The target is a HigA2-like helix-turn-helix domain-containing protein from Paraglaciecola, or possibly one domain of it: MNLSYDNIFDAVSESPEQALLDKKCSDLMIEIHGMLDLKNAPIKTIVQALGLTPEQARKLAKGKTEKFSFYELQTFVERLSPCIK

The starting binder is an antibody Fv, numbered sequentially along each chain: VH: EVQLQESGPSLVKPSQTLSLTCSVTGDSVSRGLWSWIRKFPGNKLEYMGYILSSGSTRYHPSLKSRISITRDTSKNQYYLQLNSVTTEDTATYYCASNPRGVWGAGTTVTVSS VL: DIVLTQSPATLSVTPGDSVSLSCRASQSVSVFLHWYQQKSHESPRLLIKYADTRASGIPSRFSGSGSGTDFTLSINSVETEDFGMYFCQQNRYFPRTFGGGTKLEIK

The site is mostly helical, centered on the target's F70 to R79 and flanked by loops around G51 and I84. The heavy chain meets the target's G51, Y71, T75 and R79, the light chain reaches its L28, F70, Q74 and I84, and both approach its E78. All structures and effects described here come from computation, not measurement.

The first step is heavy L52->V, at a CDR-H2 leucine resting against the target's R79. Given this substitution, binding is expected to be weaker than at the start. No reliable pose emerges. Valine is shorter and branches nearer the backbone, so it may fail to cover the arginine's aliphatic stem.

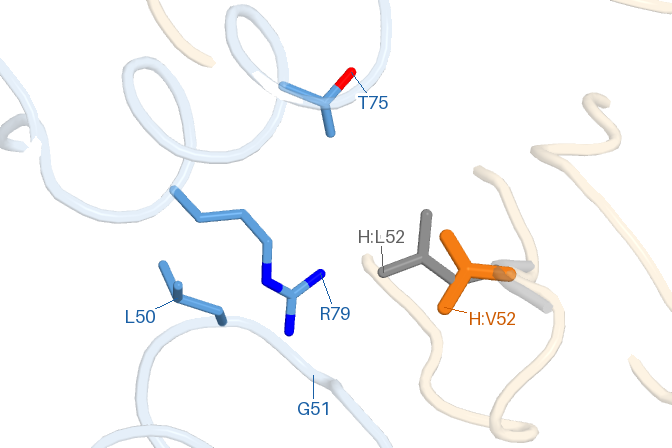
Heavy L52->V is laid onto the earlier pose near the target's G51 and R79, with the old side chain gray, the new one orange and target residues blue. Each close-up shows one of several predicted models, with close polar atoms joined by dashes; the text goes by what most predictions agree on, which may be fewer bonds.

Next comes heavy S56->D + heavy P99->D + light S56->G. Heavy S56 touches the target's G51 and hydrogen-bonds to its R79, heavy P99 in CDR-H3 lies against its Y71, and light S56 has no lasting contact. There is reason to predict stronger binding, and this becomes the best design so far. Heavy D56 keeps G51 and forms a salt bridge with R79, while heavy D99 stays against Y71, joined by heavy N98. Pairing a carboxylate with arginine plausibly helps, but this step cannot apportion credit.

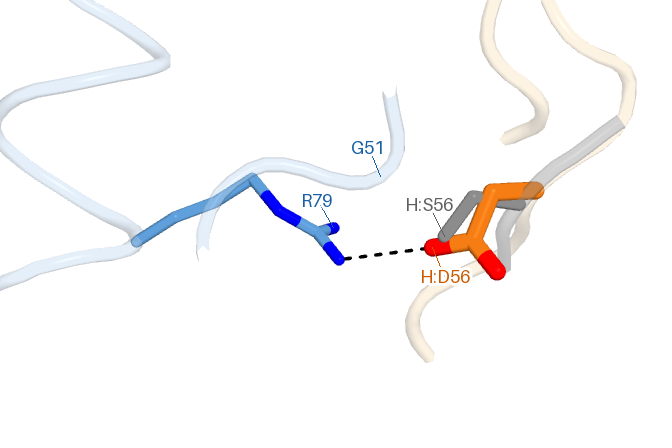
Heavy S56->D is shown with the target's G51 and R79.

Heavy Y50->H + heavy N98->G alters a CDR-H2 tyrosine that touches the target's T75 and hydrogen-bonds to its R79, and an asparagine beside its Y71. Predicted binding falls sharply, and the complex cannot be placed with confidence. Histidine may not reach as far as the tyrosine hydroxyl, and glycine offers Y71 no side chain; either loss could be responsible.

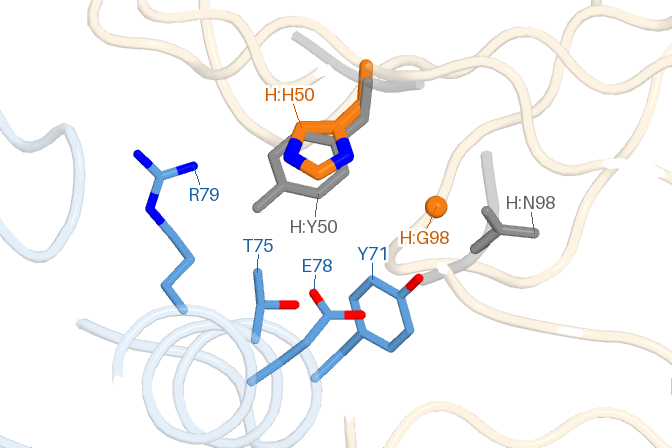
Heavy Y50->H + heavy N98->G is laid onto the earlier pose among the target's Y71, T75 and R79.

Heavy D99->P restores the original residue where aspartate now touches the target's Y71. With this reversal, expected binding is greatly diminished, and no dependable pose remains. Aspartate therefore appears to matter in this background. Both residues have contacted Y71, so the difference may lie in polarity or in proline's constraint on the loop.

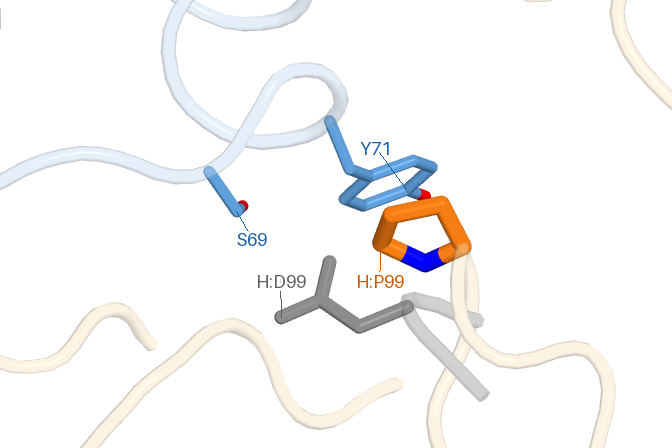
Heavy D99->P is laid onto the earlier pose beside the target's S69 and Y71.

Heavy L33->I reshapes a CDR-H1 side chain lying against the target's Y71 and T75. There are grounds to expect stronger binding, and the substitution is kept. Isoleucine retains both neighbors and adds the target's E72, while heavy Y50 gains a hydrogen bond to its E78. Since size is unchanged, the earlier branch probably fits this face of the helix more closely.

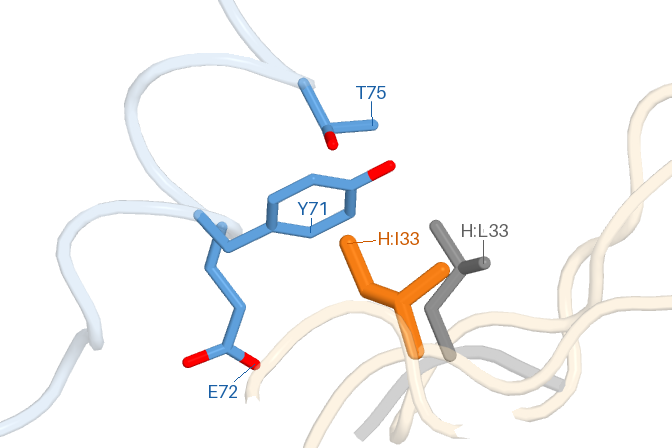
Heavy L33->I is shown with the target's Y71, E72 and T75.

Heavy I33->F + heavy N98->I changes that isoleucine, set against the target's Y71, E72 and T75, and the asparagine that now hydrogen-bonds to Y71. Computed binding drops far below the best design so far, with no trustworthy pose. The ring may crowd the helix, and isoleucine cannot replace the amide's hydrogen bond, though the two effects are not separated.

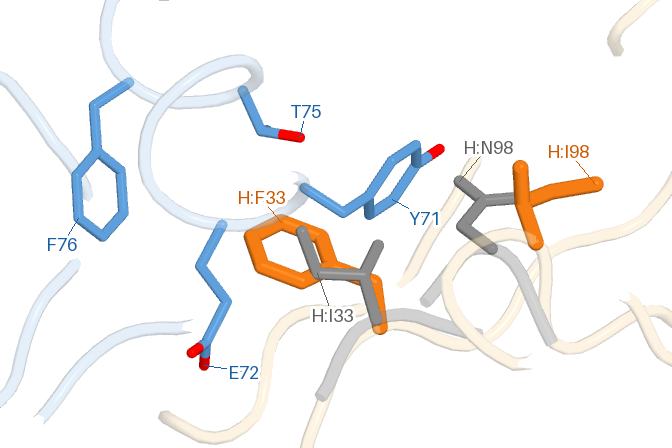
Heavy I33->F + heavy N98->I is shown near the target's Y71, E72 and T75.

The following step is heavy I33->V + light R92->E + light F94->M. Heavy I33 covers the same patch; in CDR-L3, light R92 hydrogen-bonds to the target's S81, and light F94 leans on its E78 and pairs backbones with its I84. Given these substitutions, much poorer binding is expected. The pose becomes uncertain. Possible causes are reduced bulk at heavy 33, the lost ring, and a new negative charge near the target's E31 and E78.

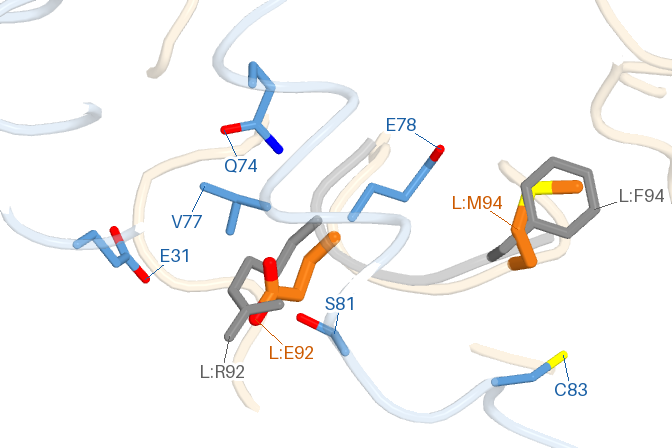
Light F94->M + light R92->E is laid onto the earlier pose near the target's E31, E78 and S81.

Heavy Y50->L + heavy D56->Y replaces the tyrosine that hydrogen-bonds to the target's E78 and R79, and the aspartate paired with R79. There is reason to predict far weaker binding, and no convincing arrangement is found. Leucine has no hydroxyl and tyrosine no charge, so the polar network around R79 probably comes apart.

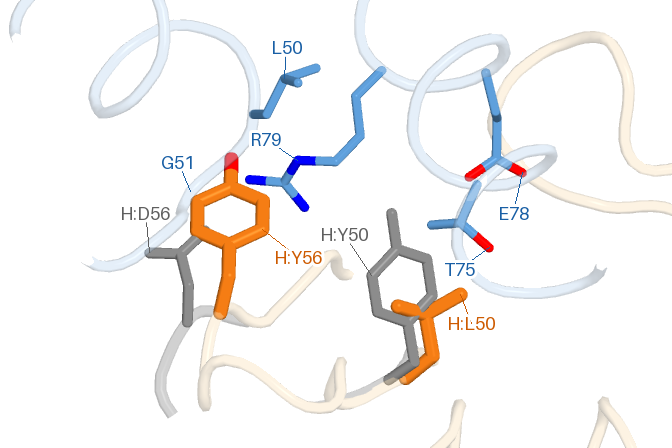
Heavy D56->Y + heavy Y50->L is laid onto the earlier pose around the target's E78 and R79.

In heavy G32->A + heavy T57->V + light R96->M, the heavy residues only graze the target's E72 and R79, respectively. Light R96, in CDR-L3, hydrogen-bonds to the target's Y71 and T75 and forms a salt bridge with its E78. Modelled binding goes down steeply, leaving the pose unresolved. Losing the arginine is the likeliest cause, since methionine preserves much of its length but lacks its charge and donors; the other substitutions may also contribute.

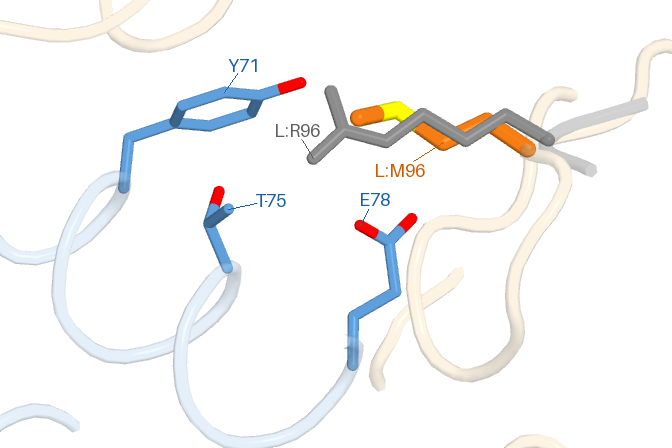
Light R96->M is laid onto the earlier pose with the target's Y71, T75 and E78.

Heavy G32->L + light K49->R changes the CDR-H1 glycine skimming the target's E72 and a framework lysine with no persistent contact. Given this pair, expected binding is improved, and both are carried forward. Heavy L32 brushes the target's S69 and E72, and light R49 settles against its F70. Arginine's flat, charged end suits an aromatic ring, which could explain the gain, although neither substitution is tested alone.

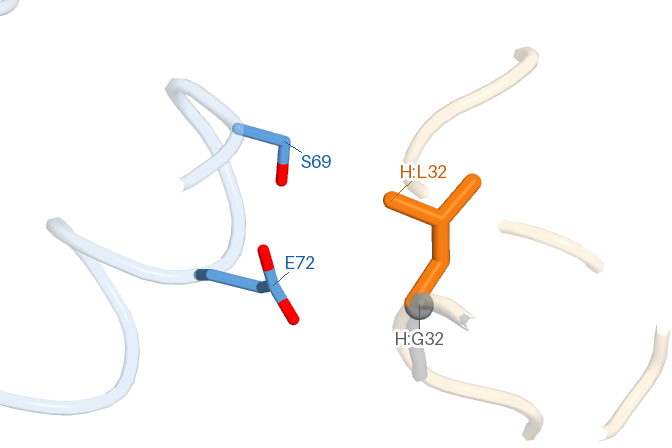
Heavy G32->L is shown with the target's S69 and E72.

Heavy Y50->H + light F94->L revisits the tyrosine touching the target's T75, E78 and R79, and the phenylalanine beside its E78 and I84. There is cause to expect much weaker binding. No pose is well supported. Every variant replacing heavy Y50 has fared poorly, suggesting that its reach and hydroxyl matter, but each carried another substitution.

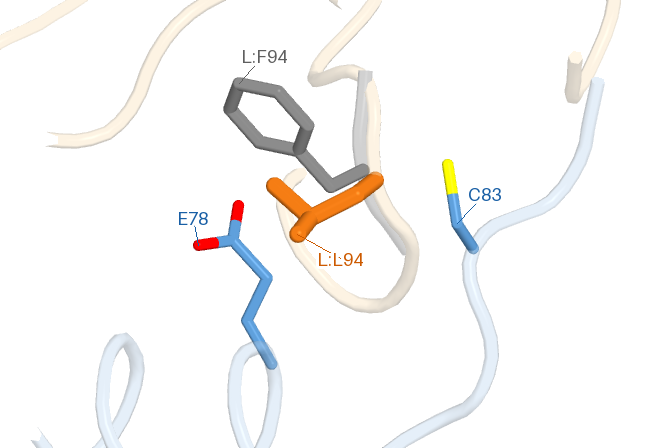
Light F94->L is laid onto the earlier pose beside the target's E78 and C83.

Light F94->L + light P95->Q changes that phenylalanine, with its backbone bond to the target's I84, and the adjacent proline, which lightly touches I84. Predicted binding declines greatly, and the binder has no settled position. Leucine can still make backbone bonds, so the cause may be the missing ring against the target's E78, or a loop that loses its shape without proline.

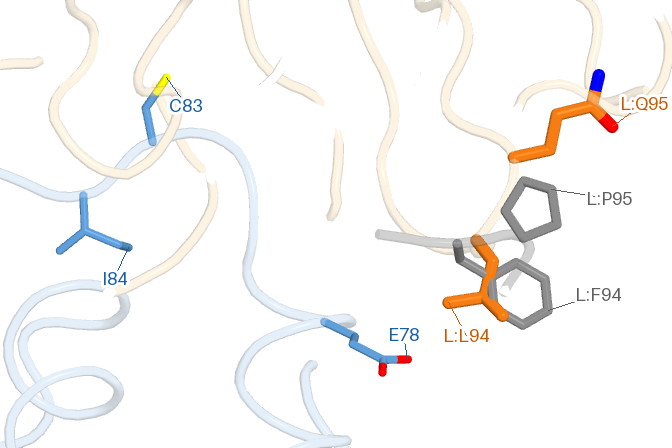
Light F94->L + light P95->Q is shown near the target's E78, C83 and I84.

Heavy N98->Q + heavy D99->V + light D52->P alters a set of polar contacts. Heavy N98 hydrogen-bonds to the target's Y71, heavy D99 touches Y71 and hydrogen-bonds to its S69, and light D52 in CDR-L2 forms a salt bridge with its K24. With these substitutions, expected binding is severely diminished. The pose changes: heavy Q98 meets the target's S81, heavy V99 touches its M35 and I84 and pairs backbones with C83 and I84, and light P52 has no stable partner. The lost polar contacts probably helped set the earlier orientation.

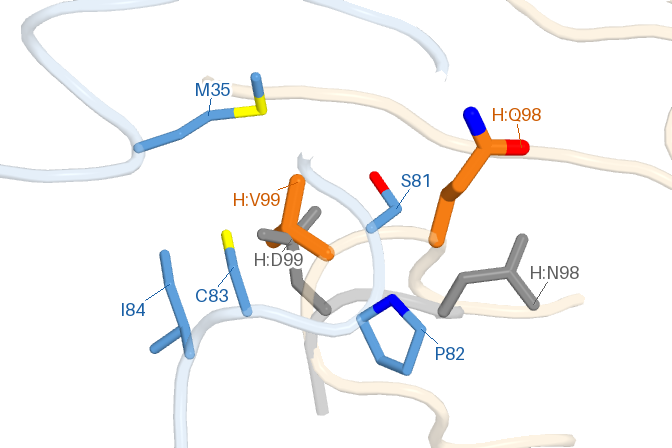
Heavy D99->V + heavy N98->Q is shown near the target's M35, S81 and I84, with the old binder laid onto the new pose.

Heavy L52->I returns to the leucine against the target's R79. There is reason to predict weaker binding. Isoleucine makes only glancing contact with the target's L50, G51, L52 and R79. Heavy P61 gains contact with its K85 and heavy R58 leaves the like charge of R79, evidently without compensating. Valine and isoleucine both branch next to the backbone, so leucine's shape seems to count for more than size alone.

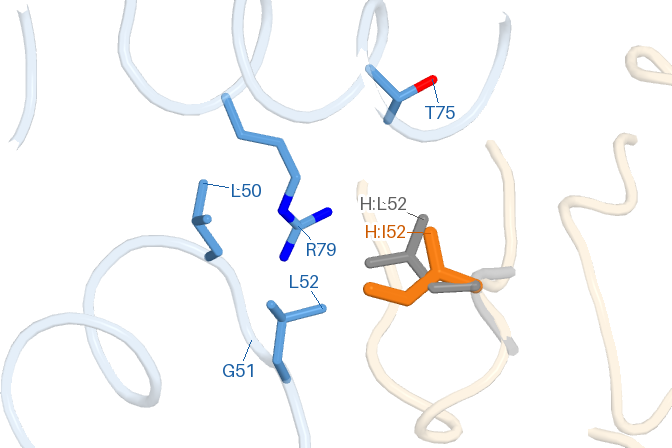
Heavy L52->I is shown with the target's L50, G51, L52 and R79.

Light Y93->H changes a CDR-L3 tyrosine lying across the target's S81 and I84. Computed binding goes down. Histidine keeps I84 but loses S81, although heavy R58 again sheds its unfavorable closeness to the target's R79. The smaller ring probably covers too little of this loop.

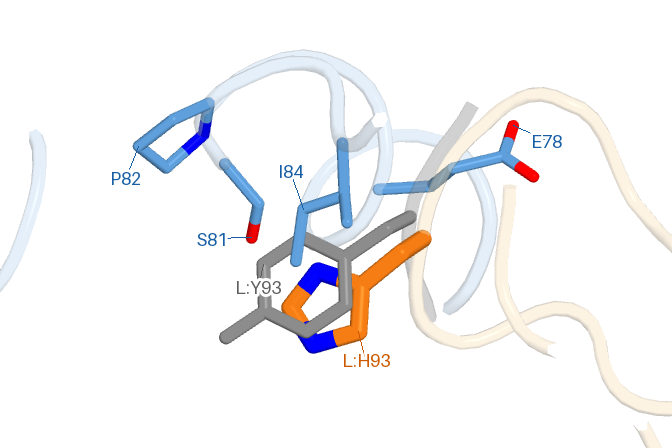
Light Y93->H is shown with the target's S81, P82 and I84.

The best design overall is the one from the tenth step, carrying heavy G32->L + L33->I + S56->D + P99->D and light K49->R + S56->G. Its predicted binding is far better than that of the start, with moderate confidence in the interface.

Its sequence is: VH: EVQLQESGPSLVKPSQTLSLTCSVTGDSVSRLIWSWIRKFPGNKLEYMGYILSSGDTRYHPSLKSRISITRDTSKNQYYLQLNSVTTEDTATYYCASNDRGVWGAGTTVTVSS VL: DIVLTQSPATLSVTPGDSVSLSCRASQSVSVFLHWYQQKSHESPRLLIRYADTRAGGIPSRFSGSGSGTDFTLSINSVETEDFGMYFCQQNRYFPRTFGGGTKLEIK

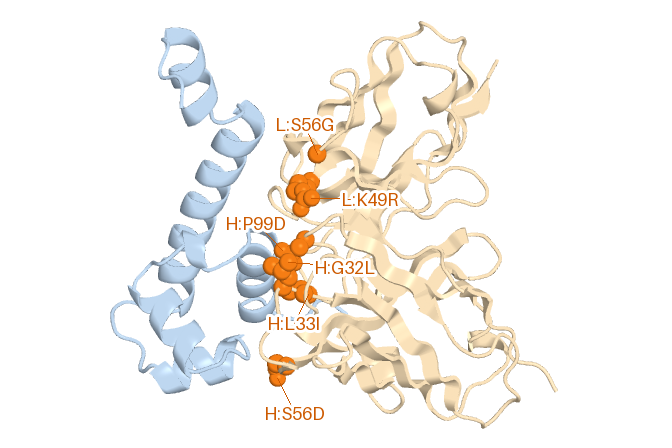
The final complex is shown with the target pale blue, the binder pale orange and side chains that differ from the start as orange spheres.

The predictions favor a binder that meets the target's E78 and R79 with complementary charges and hydrogen bonds: arginine at light 96, aspartate at heavy 56 and tyrosine at heavy 50. Around the target's Y71 they favor isoleucine at heavy 33 and the short polar side chains of heavy N98 and D99. Leucine at heavy 52 suits the target's R79, and the rings of light Y93 and F94 suit the stretch from its E78 to I84. At the edge, light R49 and D52 match the target's F70 and K24.

The preferences at heavy 33, 52 and 99 and light 93 rest on single substitutions; the others are inferred from combinations. The predictions argue against early branching at heavy 52, proline at heavy 99, a smaller ring at light 93, and replacing the polar partners of the target's Y71, E78 and R79 with nonpolar side chains.